The target is a bacterial flagellar basal-body/hook protein C-terminal domain-containing protein.

Target sequence: MITAFGSSISGMNAAFKMMDVSAHNTANVNTDEFKAQRVTFSENMSGGVSTNVDTDDSTGSYYLAENGTIAESSNVNIAEEILSQIIARNTMDANVAAFKTADEMTESLLDILA

Starting binder: DIKEELISNLENLLKRGARIKKAYENIKAKPDDDEPKERAEKIIKDIDESMPKLLKLIEKLKKQ

The predicted pose of the binder on its target:
């Protein structure tokens, strides 16, 4: 019962972390040599969600800058950021629902035992 | 108190959501990035829809 509340809160935090990392990537899509960050989710021992942030070290695209030098773009892929943002929203919605369900089950159990 | 801890955790989530929304508002304000602007608007809307849900959870816990 208590672990369901903790698990849902950790999932909500994970969703916001994913949104935060995606904002950072998106804000830097035009920052030369910027390397996108990736969030992965894992289940911890208590059933909640842990996040890991890794850097994508792949090269961006090379282009001819206005000053005549060769520059490297970021490796941010906007399509991948859109997917991450959708996953984060769905993750948030699922964990809000899980928290609400856990709360409703607790109230129902207390009513029955009373 | 577990209830107070849960309320505190949800309030911290509200603070995180507000900060993240501001980050997307800054992306939306940039003049040069049309594609990111459209996505930032969508995410701001998603956060605005999630925040009242979190507030309802907090208020319900306070009434228990």
């Amino acid at each position: 019962m208590i672990t369901a509340f903790g698990s849902s809160i950790s999932g909500m935090n994970a969703a916001f972390k994913m949104m935060d990392v995606s904002a950072h990537n998106t804000a830097n899509v035009n920052t030369d040599e910027f390397k996108a960050q990736r969030v992965t989710f894992s289940e911890n021992m208590s059933g909640g969600v842990s996040t890991n942030v890794d850097t994508d070290d792949s090269t961006g695209s090379y282009y001819l800058a206005e000053n005549g030098t060769i520059a490297e773009s970021s490796n941010v892929n906007i399509a991948e950021e859109i997917l991450s943002q959708i996953i984060a929203r769905n993750t948030m919605d699922a964990n809000v629902a899980a928290f609400k369900t856990a709360d409703e089950m607790t109230e129902s159990l207390l009513d029955i035992l009373a | 108190d577990i209830k107070e801890e849960l309320i505190s955790n949800l309030e911290n989530l509200l603070k995180r959501g507000a900060r993240i929304k501001k980050a997307y508002e800054n992306i939306k304000a940039k003049p040069d990035d049309d594609e990111p602007k459209e996505r930032a608007e969508k995410i701001i809307k998603d956060i605005d829809e999630s925040m009242p849900k979190l507030l309802k959870l907090i208020e319900k816990l306070k009434k228990q």

All structures and binding outcomes described here were computed, and none was measured.

## Mutant R39N

The binder's R39, in its second helix, lay against target I82 and hydrogen-bonded to Q85. R39N came out behind the starting design in the prediction and was dropped. Asparagine kept the hydrogen bond but lost I82, and the binder shifted, so this position probably needed a longer reach.

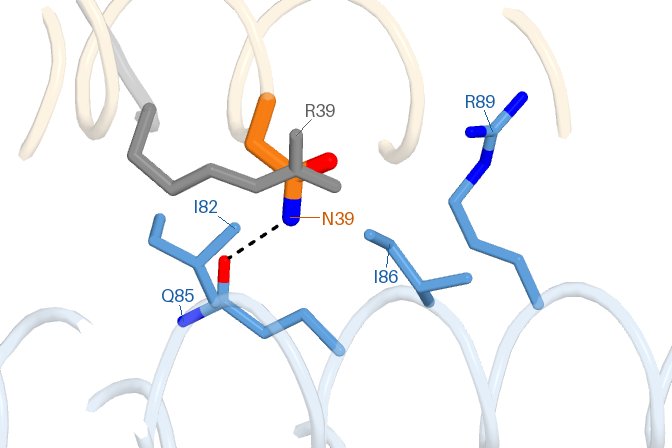
R39N near target I82 and Q85, with the old side chain gray, the new one orange and target residues blue. In every panel, a dashed line is a polar contact in that particular model; the text follows the consensus of the predictions, so the two can differ.

## Mutant L13A, I47F, K60L

Binder L13 rested on target M12, N13 and F16, binder I47 touched M19, and binder K60 formed salt bridges with D103 and E107. Together, L13A, I47F and K60L were predicted to destabilize the complex severely. No reliable binding arrangement emerged, and the blame could not be divided among the replacements.

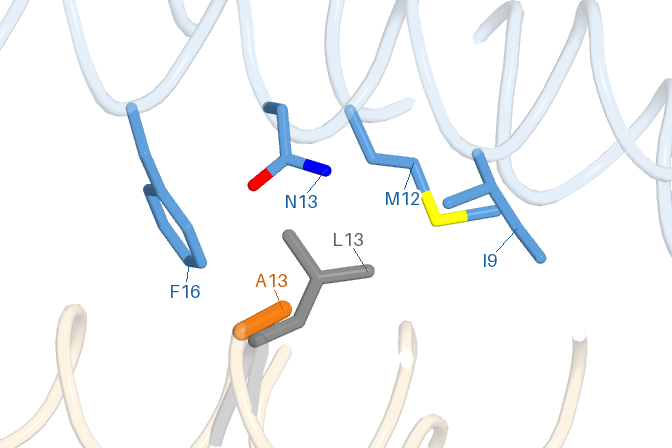
L13A overlaid on the incumbent's pose, beside target M12, N13 and F16.

## Mutant R16M

In the binder's first helix, R16 hydrogen-bonded to target N13 and leaned on F16. R16M fell far behind the incumbent in the prediction. The model could not place it with confidence, leaving the cause uncertain, though this site may prefer a polar side chain.

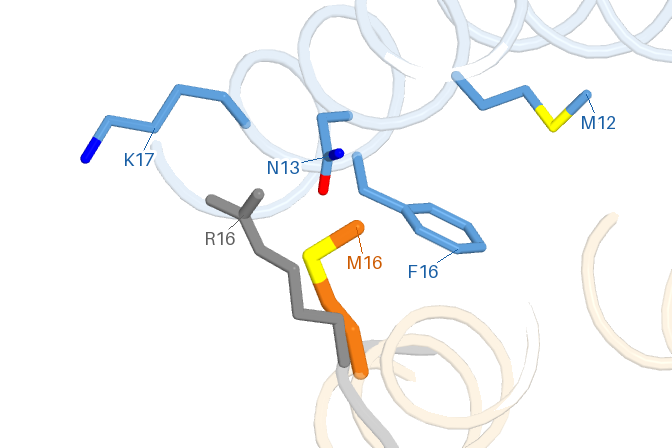
R16M overlaid on the incumbent's pose, beside target N13, F16 and K17.

## Mutant S50M

The binder's S50, in the second helix, only grazed target R89, M92 and D93. S50M was predicted to stabilize the complex and became the incumbent. Methionine settled against target M19, R89 and M92, while binder I47 lost its contact with M19. The long, flexible, nonpolar chain probably filled space that serine had left empty.

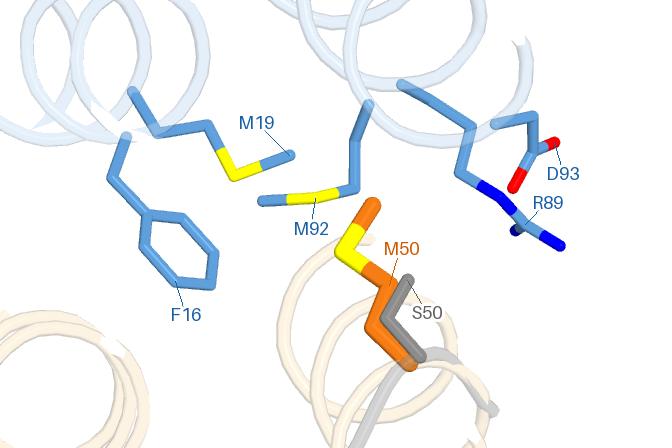
S50M among target M19, R89 and M92.

## Mutant L6G, M50Y, L54N

Binder L6 touched target F5, binder M50 touched M19, R89 and M92, and binder L54 touched F16. The prediction put the combination of L6G, M50Y and L54N far behind, with no dependable pose. Losing two leucines and forcing in a rigid ring could each have disturbed the hydrophobic packing.

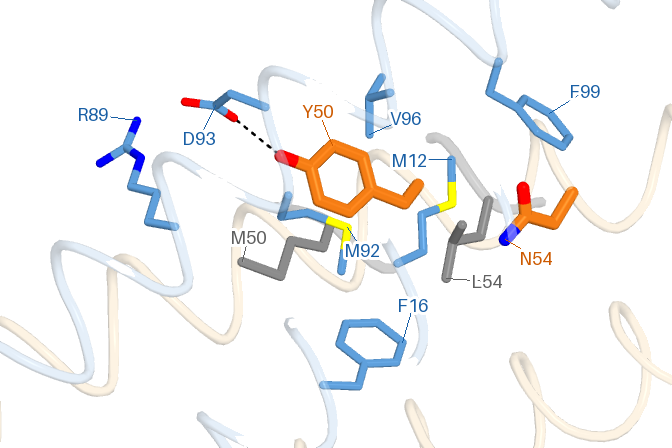
M50Y and L54N near target F16, R89 and M92.

## Mutant I43V

I43, in the binder's second helix, sat against target Q85. The I43V mutant came out ahead in the prediction and took over as incumbent. Valine, one carbon smaller, touched the same residue, so the contacts did not explain the gain.

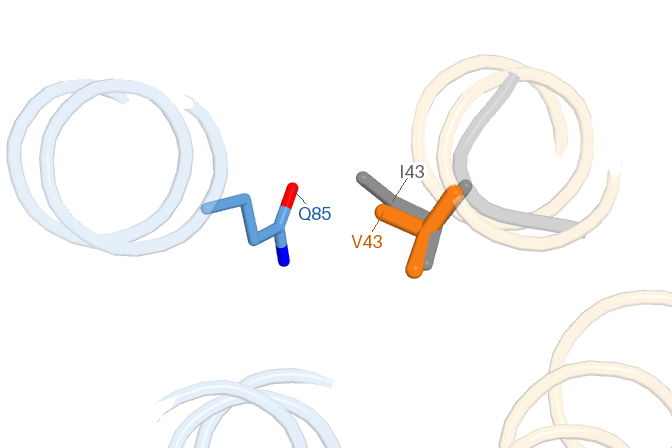
I43V beside target Q85.

## Mutant D46K, E49K, K60E

The binder's D46 and E49 both formed salt bridges with target R89, and its K60 paired with D103 and E107. D46K, E49K and K60E reversed all three charges. The predicted destabilization was large, and no credible pose remained. Each replacement would have faced a like charge, making repulsion a plausible shared cause.

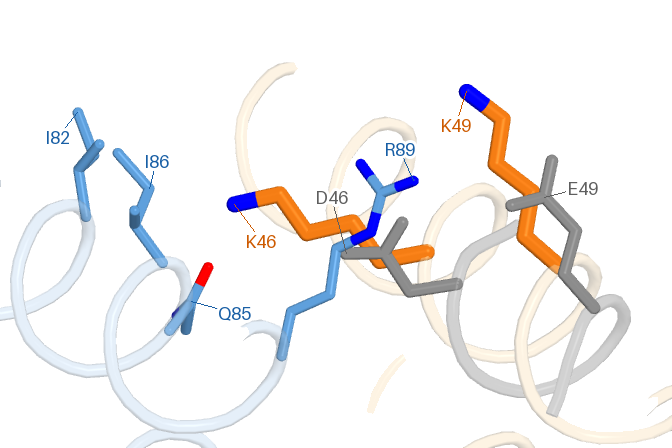
D46K and E49K near target Q85 and R89.

## Mutant L6F

Near the start of the binder, L6 contacted target F5 and F99. L6F finished about level in the prediction, and the incumbent stayed. The ring kept F5 and exchanged F99 for I9, apparently an even trade of hydrophobic contacts.

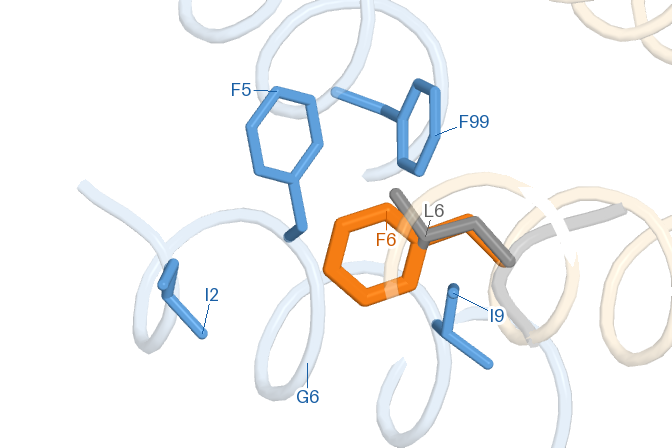
L6F among target F5, I9 and F99.

## Mutant R16K

Besides touching target N13 and F16, binder R16 lay near the like charge of K17. R16K left predicted stability essentially unchanged and was not kept. Lysine retained the hydrogen bond to N13 but not the packing on F16, suggesting that this packing mattered little.

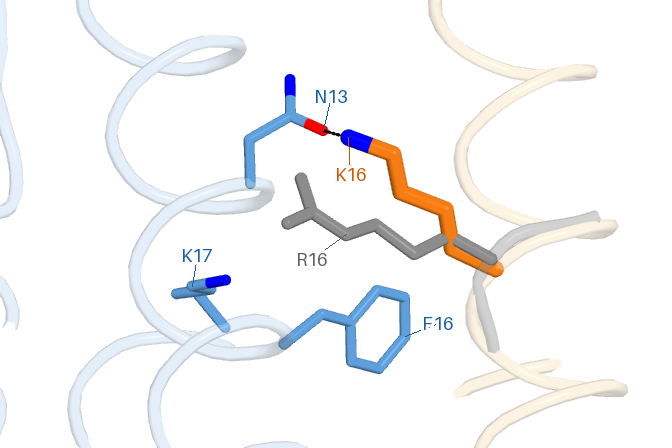
R16K beside target N13, F16 and K17.

## Mutant R39Q

Binder R39 still touched target I82 and hydrogen-bonded to Q85. With R39Q, the prediction was roughly a tie, so arginine remained. Glutamine lay against both residues and hydrogen-bonded to target T26 and Q85. Unlike the shorter asparagine, it reached I82, which suggested that length mattered more than charge.

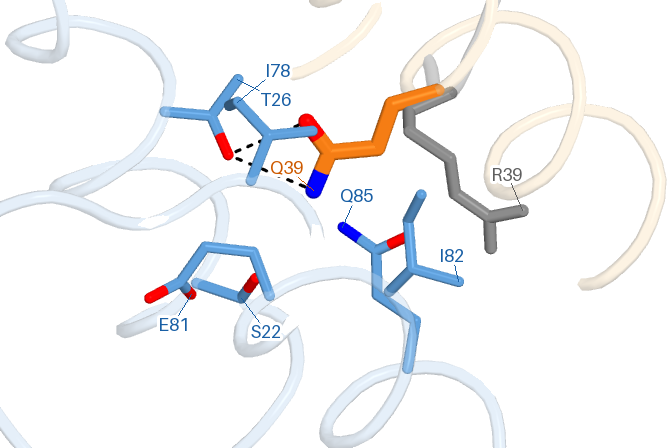
R39Q among target T26, I82 and Q85.

## Mutant L13A

The binder's L13, against target M12, N13 and F16, was now replaced alone. L13A was predicted to destabilize the complex greatly. Alanine merely brushed N13 and F16, probably leaving a gap in the hydrophobic interface. This replacement could by itself have accounted for the earlier setback with I47F and K60L.

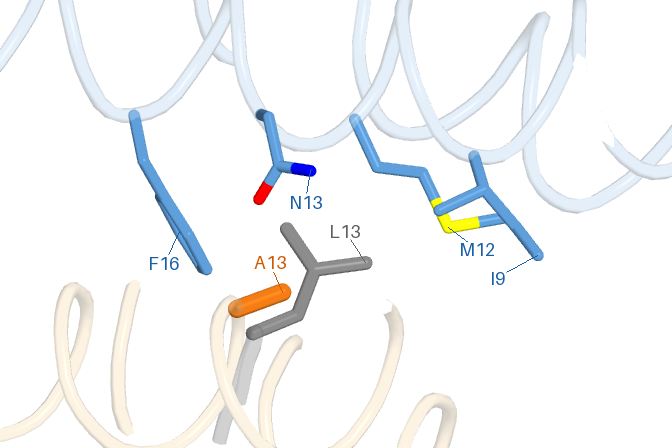
L13A facing target M12, N13 and F16.

## Mutant Y24F, I27K, E35D

Binder Y24 rested on target M19 and A23 and hydrogen-bonded to their backbone. Binder I27 covered A23, T26 and A27, and binder E35 touched I78. The mutant carrying Y24F, I27K and E35D came out far behind in the prediction.

Phenylalanine, lacking the hydroxyl, lost the hydrogen bonds and touched only target A23. Lysine kept only A27, and aspartate made no lasting contact. These losses probably added up, though none was tested alone.

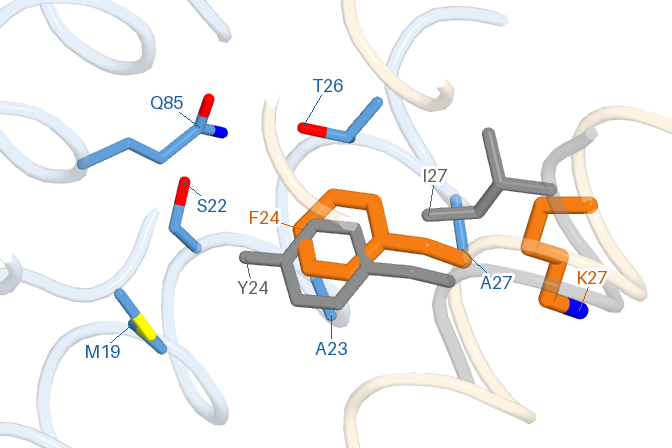
Y24F and I27K near target M19, A23, T26 and A27.

## Mutant L57K

Late in the binder's second helix, L57 nestled against target F99 and K100. For L57K, the model predicted a large destabilization. Lysine kept F99 and gained a salt bridge to target D103, but binder L54 lost F16 and binder K53 lost its bridge to D93. The new ion pair apparently could not repay the disruption of a largely hydrophobic patch.

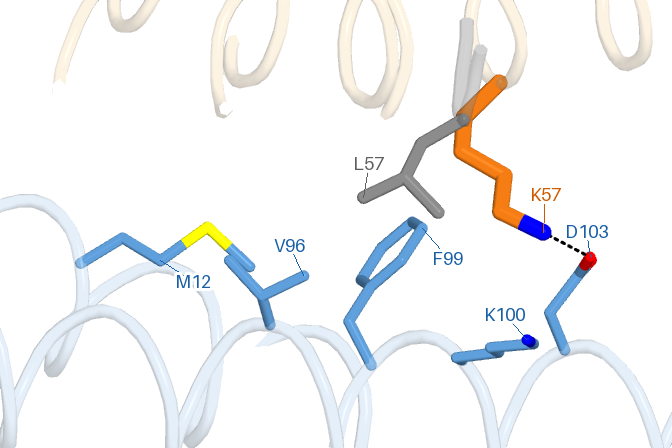
L57K beside target F99, K100 and D103.

## Mutant K53Y

Binder K53 formed a salt bridge with target D93 while sitting near the positive R89. K53Y trailed far behind the incumbent in the prediction. Tyrosine only skimmed target V96, and binder L57 lost contact with K100. The bridge was probably worth more than any relief from repulsion by R89.

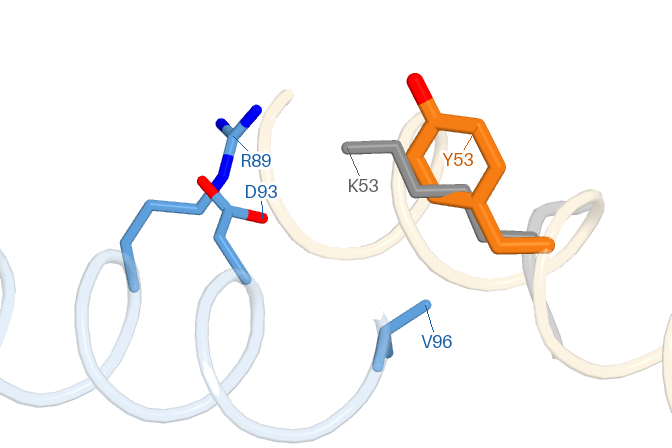
K53Y near target R89, D93 and V96.

## Mutant A23K, Y24W, P36I

Binder A23 scarcely reached the target's own A23, binder Y24 bonded to the backbone of target M19 and A23, and binder P36 grazed T26 and V29. A23K, Y24W and P36I together were predicted to stabilize the complex, and all were carried forward.

Lysine formed a salt bridge with target D20. Tryptophan kept a hydrogen bond to the M19 backbone and spread across S22, A23, T26 and Q85, while isoleucine stayed peripheral. Binder K30 and E35 lost their contacts with A27 and I78. The new bridge and broader ring were plausible contributors, but neither was isolated.

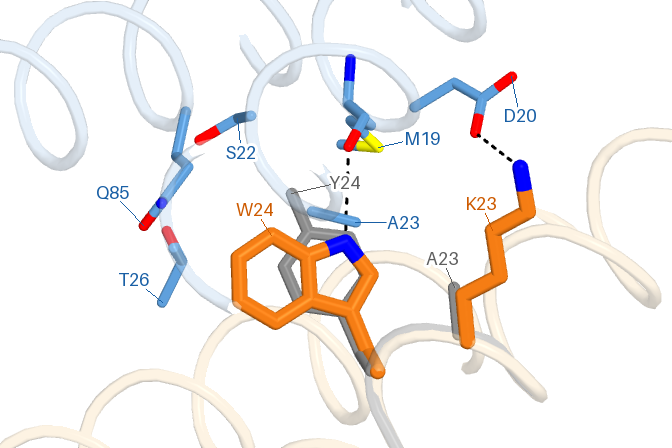
Y24W and A23K near target M19, D20, T26 and Q85.

## Mutant L13F, R16N, R39F

Binder L13 touched target M12, N13 and F16, binder R16 touched N13 and F16, and binder R39 touched I82 and Q85. The set of L13F, R16N and R39F came out about even in the prediction and was not adopted.

Binder F13 added target I9 to leucine's contacts, binder F39 lay against E81, I82 and Q85, and binder N16 had no stable partner. Extra packing may have offset the lost hydrogen bonds, or those bonds may have contributed little.

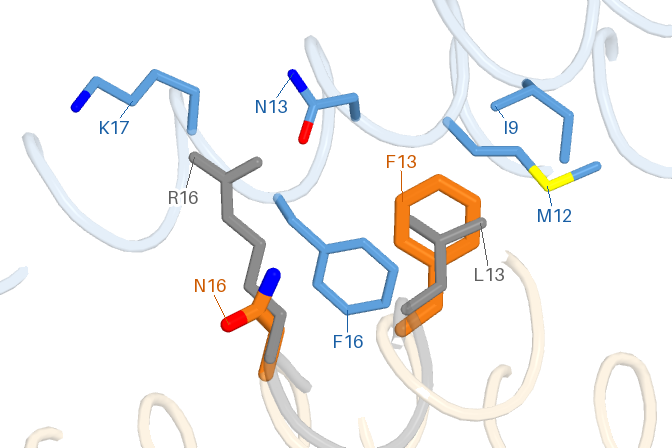
L13F and R16N near target I9, M12, N13 and F16.

## The resulting design

The best design carried A23K, Y24W, P36I, I43V and S50M. It came out far ahead of the start in the prediction, with a confidently modelled interface.

Final binder: DIKEELISNLENLLKRGARIKKKWENIKAKPDDDEIKERAEKVIKDIDEMMPKLLKLIEKLKKQ

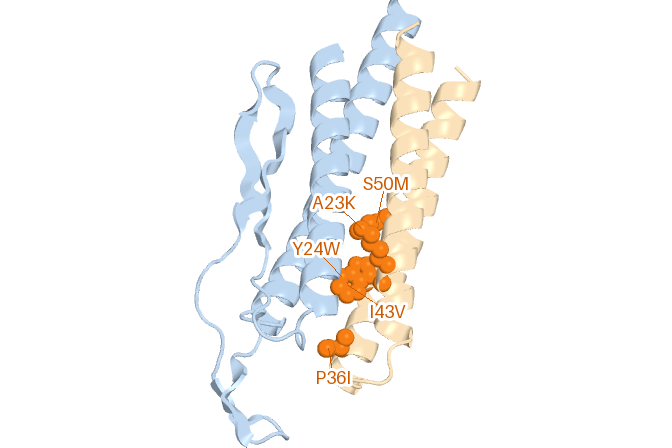
The final complex, with the target pale blue, the binder pale orange and the changed side chains as orange spheres.

The predictions favored a hydrophobic core on the binder. Position 13 needed a large nonpolar side chain against target M12 and F16, position 50 suited methionine against M19 and M92, and position 57 preferred leucine to lysine against F99. Binder position 24 did well with an aromatic hydrogen-bond donor facing the target's M19 backbone, although the evidence came from combined replacements.

Around that core, the predictions favored complementary charges, most clearly binder K53 opposite target D93. Grouped replacements also supported acids at binder positions 46 and 49 opposite R89, lysine at 60 opposite D103 and E107, and lysine at 23 opposite D20. Binder position 39 needed enough length to reach target I82, valine beat isoleucine at 43, and position 6 accepted leucine or phenylalanine.

The changes to avoid, by these predictions, were shrinking binder position 13, putting methionine at 16 or lysine at 57, giving up the salt bridge at 53, and reversing the charges at 46, 49 and 60 together.